The site on this bacterial EndoU nuclease domain-containing protein posed a mixed chemical problem. Hydrophobic side chains on its strands lay among arginines, lysines, histidines and a few acids, so a binder had to cover nonpolar surface without burying polar groups unpartnered.

The target sequence: MVHNAGSNYSTSRVPHRTKPRIEEGNLNEGWKHIDARHVTGNHPKGSGDLFPSGTTRKQIEDAAQIVVKKGTRISDPSKRIQTFEKVIKVNGRRDLVRVIVDADDFNRVITIFPVRGGG

The starting design, a 71-residue minibinder: MSRRELERILSAVIREYRRFIRENPDSEAGSIARSMLALLAMVLRFGSSSDIRSFGEHGEDLLDSLEEKAQ

In silico complex, binder last:
Amino acid sequence: MVHNAGSNYSTSRVPHRTKPRIEEGNLNEGWKHIDARHVTGNHPKGSGDLFPSGTTRKQIEDAAQIVVKKGTRISDPSKRIQTFEKVIKVNGRRDLVRVIVDADDFNRVITIFPVRGGG
Amino acid sequence: MSRRELERILSAVIREYRRFIRENPDSEAGSIARSMLALLAMVLRFGSSSDIRSFGEHGEDLLDSLEEKAQ
């Protein structure tokens, strides 16, 4: 039965360790969410765990790449939503950094954050 | 906030994911929600209090995004 061969070429599924990508998103996922929850802390629902003051988007993109490529998977590998984590240095501070991606959408980053003691 | 209270919050988020999936069974948003639900359920069962807090927050945020996409 060959009926699904063509649809496989149209899927946005990628290997889970593929370089992640951060899109602009909205307040609830992607860059706008990461910025509001984890960089500035000015999200309407309040701050999440914060990267060091002054952390740039470039630094966060680089961190996401390291964590997805070299980090420990803590999600079920059979699922489209994948979570990886690794202790890394971001903007001068070492944290356990966690990345959540959608591997069925070219490893689009849902969020990335440092795991702090309050969360 | 106590672990018991954190578990109660995450459990409520999980119930909202189940409702969303029932209402959106064949959509892209539903597929994302099913996968996230599996992660949240695992965190509720095996996660630290810190994990339960953070994934409760992120689960709720992602669900809000999925609700907007379903509109």

Structures and outcomes alike came from computational prediction, with nothing measured at the bench.

The binder's second helix lay against target Lys79, Arg80 and Ile81, while its third crossed the strands and reached target His33, Arg37 and Glu29. Each candidate carried one replacement in the incumbent, the best design so far.

## Glu60Asp

Binding-wise, the Glu60Asp variant was predicted to be severely impaired. This third-helix glutamate had only grazed target Lys45. Aspartate formed a salt bridge with it, but binder Ser65 lost its hydrogen bond to target Asn26, which may have outweighed the gain.

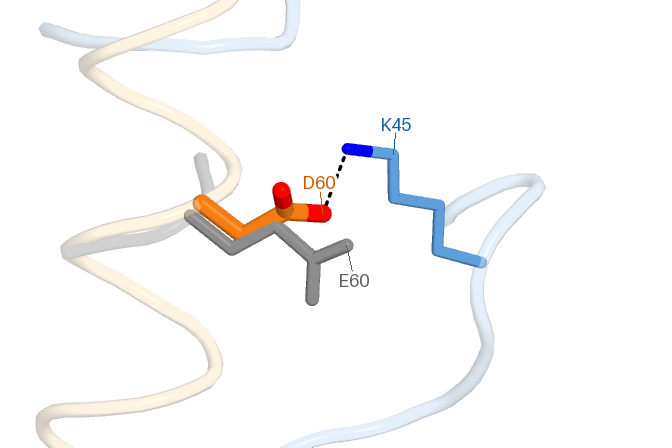
Glu60Asp beside target Lys45, with the old side chain gray, the new one orange and the target's residues blue. Each close-up shows one of several predicted models, with close polar atoms joined by dashes; the text follows the consensus of the predictions, so the two can differ.

## Ala38Leu

Ala38Leu, in the second helix, strongly disfavored predicted binding. Alanine had rested against target Lys79, and with leucine the binder could not be placed reliably, leaving no contacts to explain the loss.

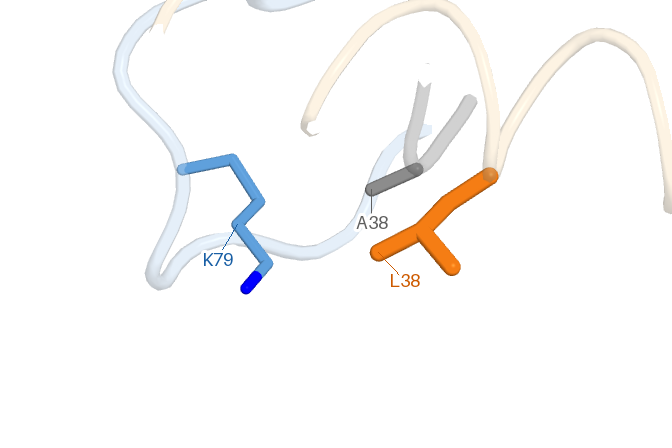
Ala38Leu beside target Lys79.

## Ser50His

Ser50His was flagged as a possible no-op for predicted affinity. In the third helix, serine had skimmed target Val115 and Gly119. Histidine leaned on target Val115 and hydrogen-bonded to target Asp49 and the Arg116 backbone, yet these contacts brought no evident benefit, and serine stayed.

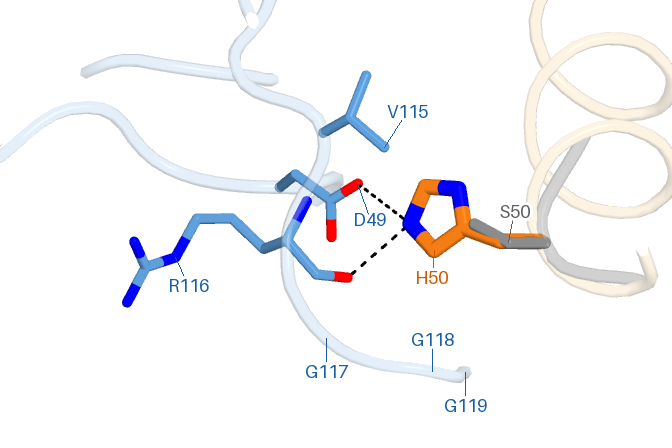
Ser50His with target Asp49 and Val115 through Gly119.

## Ser35Phe

Modelled binding of the Ser35Phe variant was greatly impaired. This second-helix serine had hydrogen-bonded to the backbone of target Arg80 and Ile81. The candidate had no dependable pose, plausibly because phenylalanine lacks the hydroxyl and needs much more room.

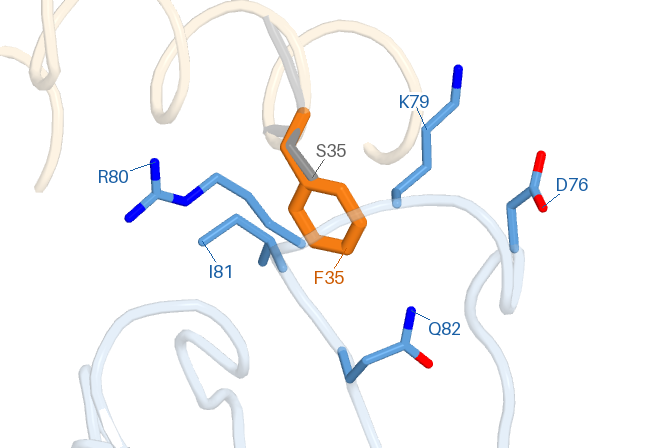
Ser35Phe, laid onto the earlier design's pose, near target Lys79, Arg80 and Ile81.

## Asp61Phe

Asp61Phe, in the third helix, favored predicted binding, and this candidate became the incumbent. Aspartate had touched target His33 and formed salt bridges with target Arg37 and Lys45. Phenylalanine lay against all three and also reached target Asn28 and His43, although binder His58 lost contact with target His38. Histidine rings and the long stems of basic residues offer considerable packing surface, and covering it was probably worth more than the salt bridges.

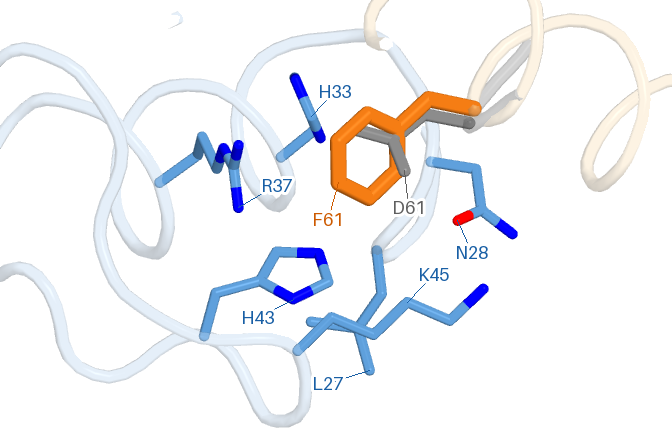
Asp61Phe among target Asn28, His33, Arg37, His43 and Lys45.

## Leu62Phe

Leu62Phe drew a flag for a possible loss of predicted affinity. The ring kept this third-helix position's contact with target Ile110 and added target Glu29, while binder Met36 reached target Ile81. However, binder Phe55 left target Ile74 and Thr83, suggesting that the bulk disturbed nearby packing.

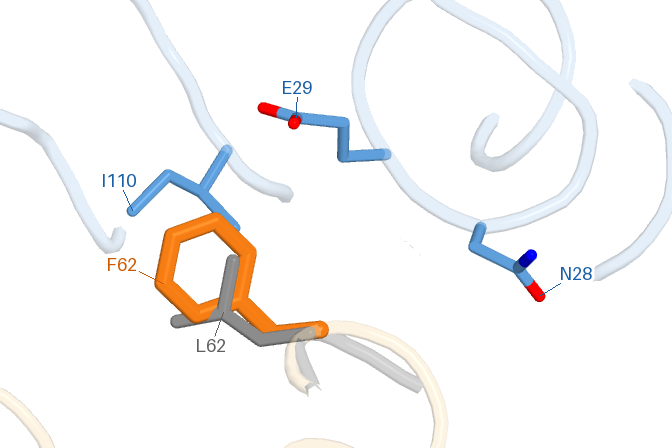
Leu62Phe with target Asn28, Glu29 and Ile110.

## Ile32Asp

For binding, the Ile32Asp variant was computed to be far poorer. Isoleucine in the second helix had nestled against target Arg80 and Ile81, and no reliable complex emerged with aspartate. Even near an arginine, partly burying a carboxylate was probably costly.

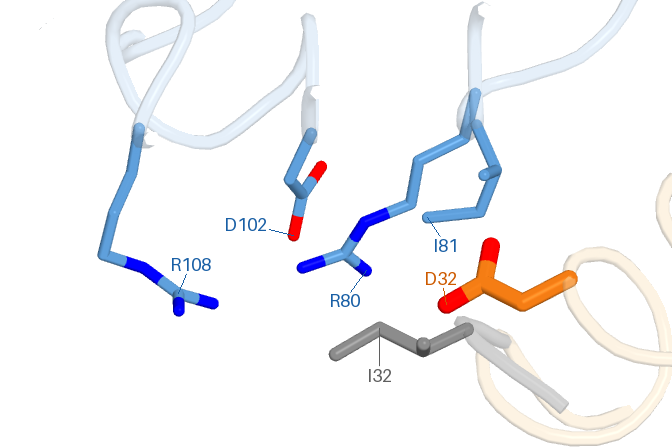
Ile32Asp with target Arg80, Ile81, Asp102 and Arg108.

## Leu62Val

Leu62Val disfavored modelled binding. The shorter side chain scarcely reached target Ile110, and binder Ser65 lost its hydrogen bond to target Asn26, though binder Met36 again met target Ile81. With larger and smaller residues both losing, leucine appeared to match the available space.

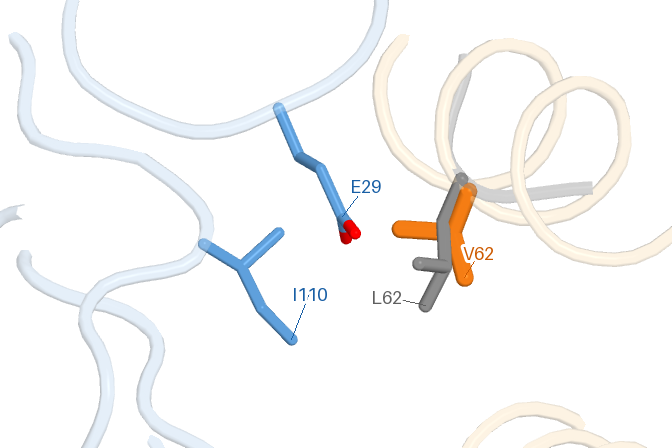
Leu62Val with target Glu29 and Ile110.

## Ser65Tyr

The prediction flagged Ser65Tyr for a possible large affinity loss. This third-helix serine had hydrogen-bonded to target Asn26 and Glu29, whereas tyrosine merely lay against the latter. Binder Lys69 also lost its salt bridge to target Glu29. A new hydrogen bond from binder His58 to target His38 apparently could not compensate.

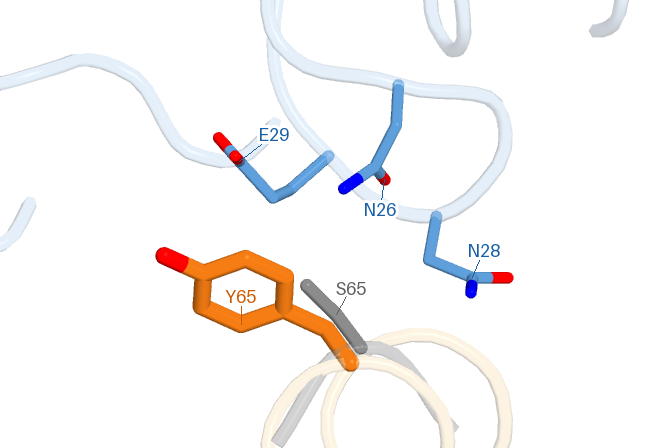
Ser65Tyr with target Asn26, Asn28 and Glu29.

## Lys69Tyr

Predicted binding of the Lys69Tyr variant was heavily impaired. Near the end of the third helix, tyrosine exchanged the salt bridge with target Glu29 for a hydrogen bond. It also removed a positive charge near target Arg108, but the ion pair seemed to matter more than that repulsion.

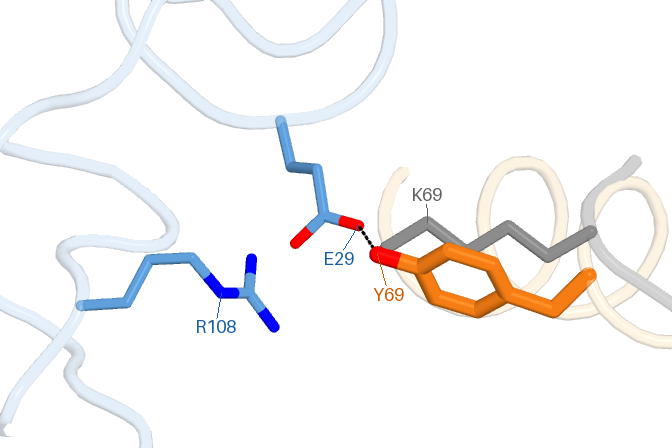
Lys69Tyr with target Glu29 and Arg108.

## Leu39Arg

Leu39Arg, in the second helix, weighed strongly against computed binding. Leucine had brushed target Ile74, Ser75 and Thr83; arginine contacted target Ile74 and hydrogen-bonded to its backbone. Binder Arg53 and His58 gained contacts, while binder Ala38 lost target Lys79. These changes did not readily explain so large a drop.

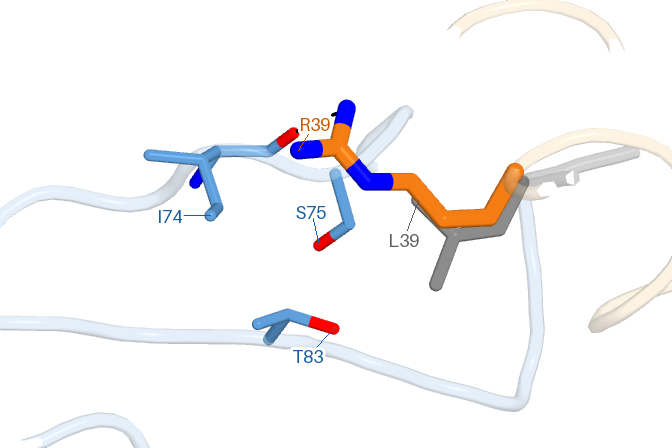
Leu39Arg with target Ile74, Ser75 and Thr83.

## Phe61Tyr

Phe61Tyr was flagged for a possible decline in modelled affinity. Tyrosine retained the ring's neighbors and added a hydrogen bond to target Arg37. Perhaps that bond did not repay the cost of stripping water from the hydroxyl.

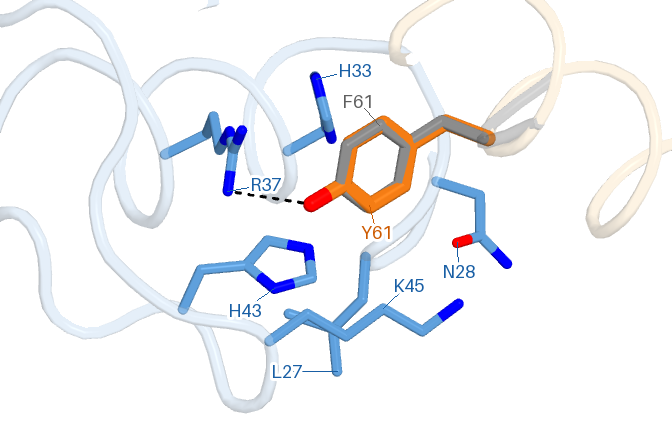
Phe61Tyr among target Asn28, His33, Arg37, His43 and Lys45.

## Ser35Glu

Binding-wise, the Ser35Glu variant was expected to be much weaker. As with phenylalanine here, no trustworthy pose emerged. Despite the basic residues nearby, the position seemed to need a small hydrogen-bonding group against the backbone of target Arg80 and Ile81.

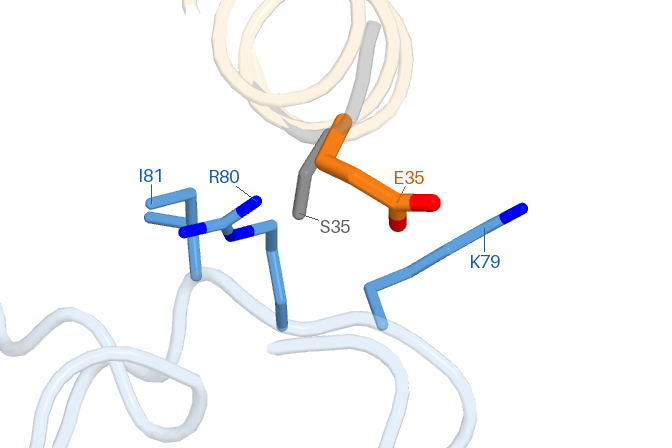
Ser35Glu with target Lys79, Arg80 and Ile81.

## Asp51Glu

Asp51Glu, early in the third helix, had a roughly neutral influence on predicted binding. The longer acid lost the salt bridge with target Arg98 and approached the like-charged target Glu85. Binder Ser54 picked up a hydrogen bond to target Arg98, possibly compensating. The incumbent kept aspartate.

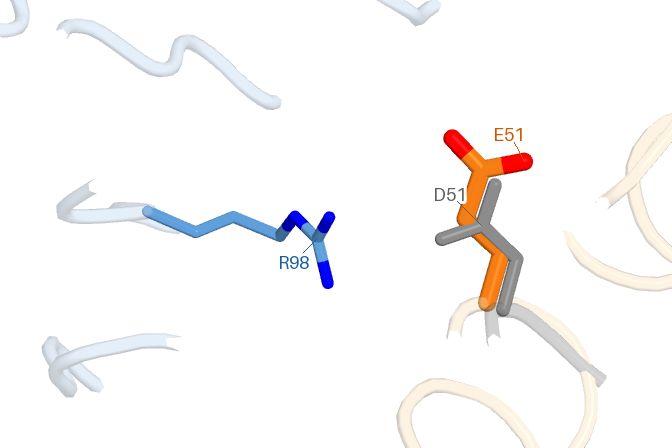
Asp51Glu beside target Arg98.

## Phe61Leu

Phe61Leu registered as a possible loss of computed affinity. Leucine still met target Asn28 and Lys45 but gave up His33, Arg37 and His43. Binder His58 regained target His38, while binder Phe55 lost target Ile74. Hydrophobicity alone apparently could not replace the ring's broad face.

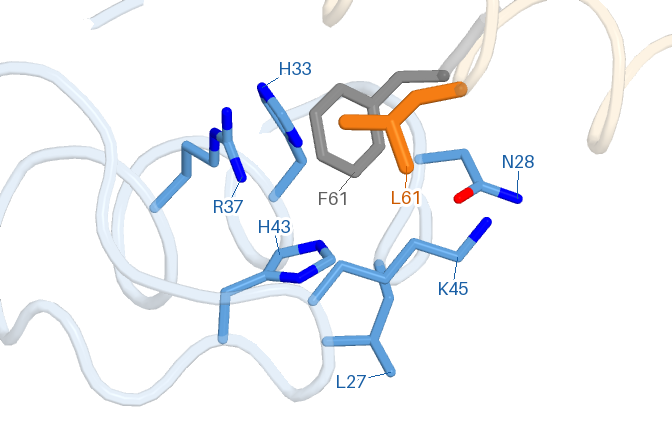
Phe61Leu among target Asn28, His33, Arg37, His43 and Lys45.

## Phe61Thr

The Phe61Thr variant was sharply impaired in predicted binding. Threonine reached only target Asn28 and His33, although binder His58 gained a hydrogen bond to target His38. It offered neither phenylalanine's coverage nor aspartate's salt bridges, a likely reason for the size of the loss.

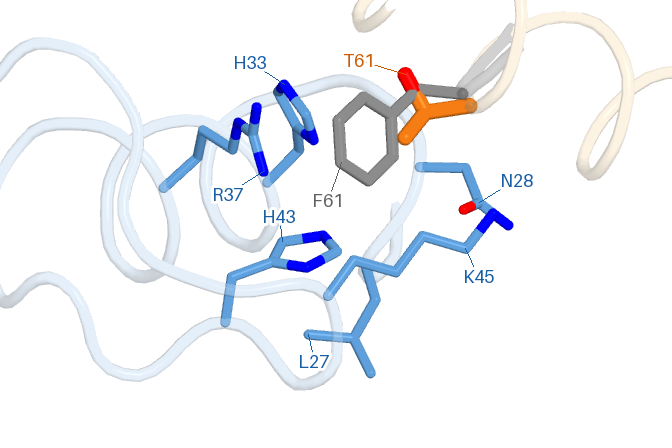
Phe61Thr among target Asn28, His33, Arg37, His43 and Lys45.

## His58Glu

His58Glu, midway along the third helix, favored modelled binding and joined Phe61 in a new incumbent. Glutamate preserved histidine's packing against target Thr111 and Phe113 and added hydrogen bonds to target His33, His38 and Thr111. Binder Arg53 also gained a salt bridge with target Asp49, and binder Ser54 settled against target Phe113. A carboxylate can accept hydrogen bonds from several directions, which probably suited this cluster of donors.

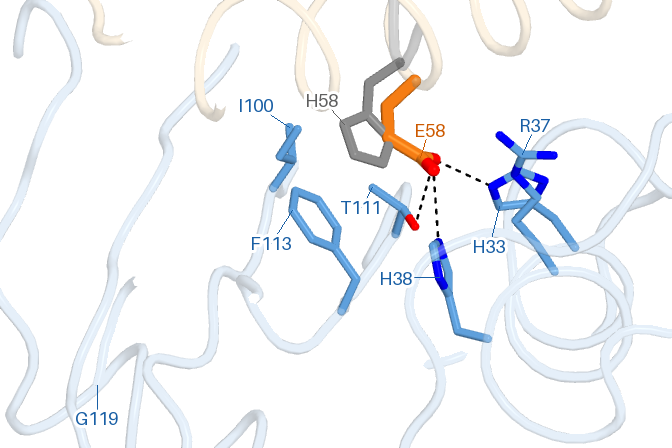
His58Glu with target His33, His38, Thr111 and Phe113.

## Ser65Tyr alongside Glu58

On the new incumbent, Ser65Tyr was flagged for a possible loss of predicted affinity, clear though less severe than before. Tyrosine now touched both target Asn26 and Glu29 but hydrogen-bonded to neither, and binder Lys69 again lost its salt bridge. Packing seemed a poor substitute for those polar links.

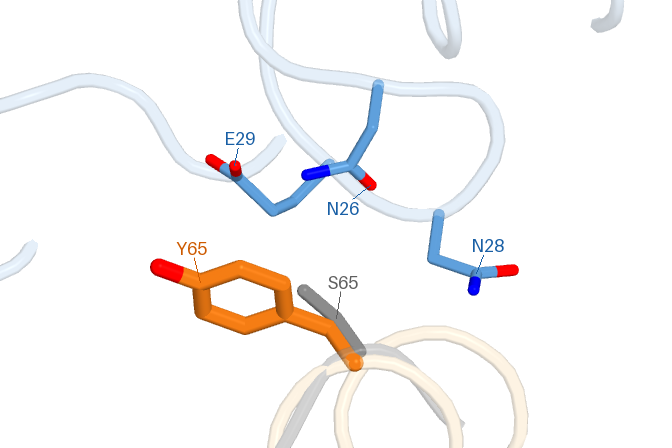
Ser65Tyr near target Asn26, Asn28 and Glu29.

## Ala38Met

Predicted binding of the Ala38Met variant was essentially unchanged, and alanine stayed. Methionine rested against target Lys79 just as alanine had. Size alone therefore could not explain leucine's loss here; an unbranched, flexible chain may be easier to accommodate.

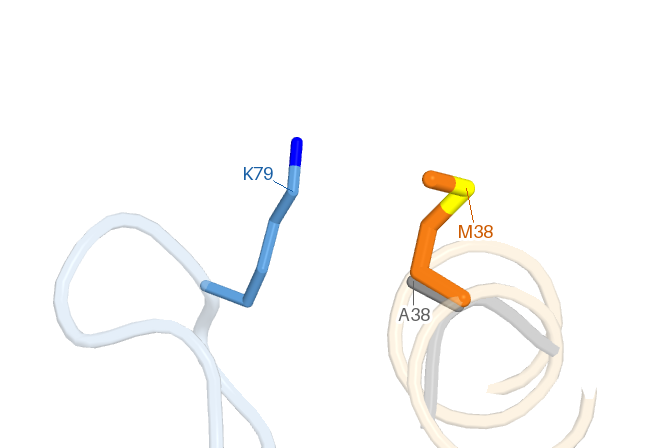
Ala38Met beside target Lys79.

## What the target wants from a binder

The best design carried Asp61Phe and His58Glu and was predicted to bind far better than the start, with a confidently modelled interface.

Its sequence: MSRRELERILSAVIREYRRFIRENPDSEAGSIARSMLALLAMVLRFGSSSDIRSFGEEGEFLLDSLEEKAQ

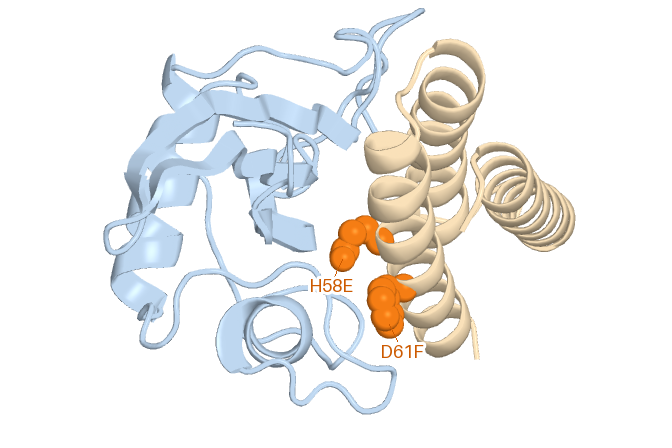
The final complex, with the target pale blue, the binder pale orange, and binder Glu58 and Phe61 as orange spheres.

The predictions favored a carboxylate at binder position 58, facing target His33, His38 and Thr111, and a plain aromatic ring at 61, spread across target Asn28, His33, Arg37, His43 and Lys45. Further along, they preferred leucine at 62 against target Ile110, a small hydroxyl at 65 for target Asn26 and Glu29, and lysine at 69 to pair with that glutamate. On the second helix, they favored hydrophobic Ile32 and small, hydrogen-bonding Ser35 against target Arg80 and Ile81. Binder Phe55 covered the strands, and binder Glu28, Glu57 and Asp64 paired with basic residues, but these were never varied.

Binder positions 50 and 51 tolerated the replacements tried, and 38 accepted methionine but not leucine. The predictions argued against larger residues at 35 or 65, aspartate at 32 or 60, arginine at 39, and tyrosine or smaller side chains at 61. Extra contacts alone were a poor guide, since several candidates gained a hydrogen bond or salt bridge and still fared worse.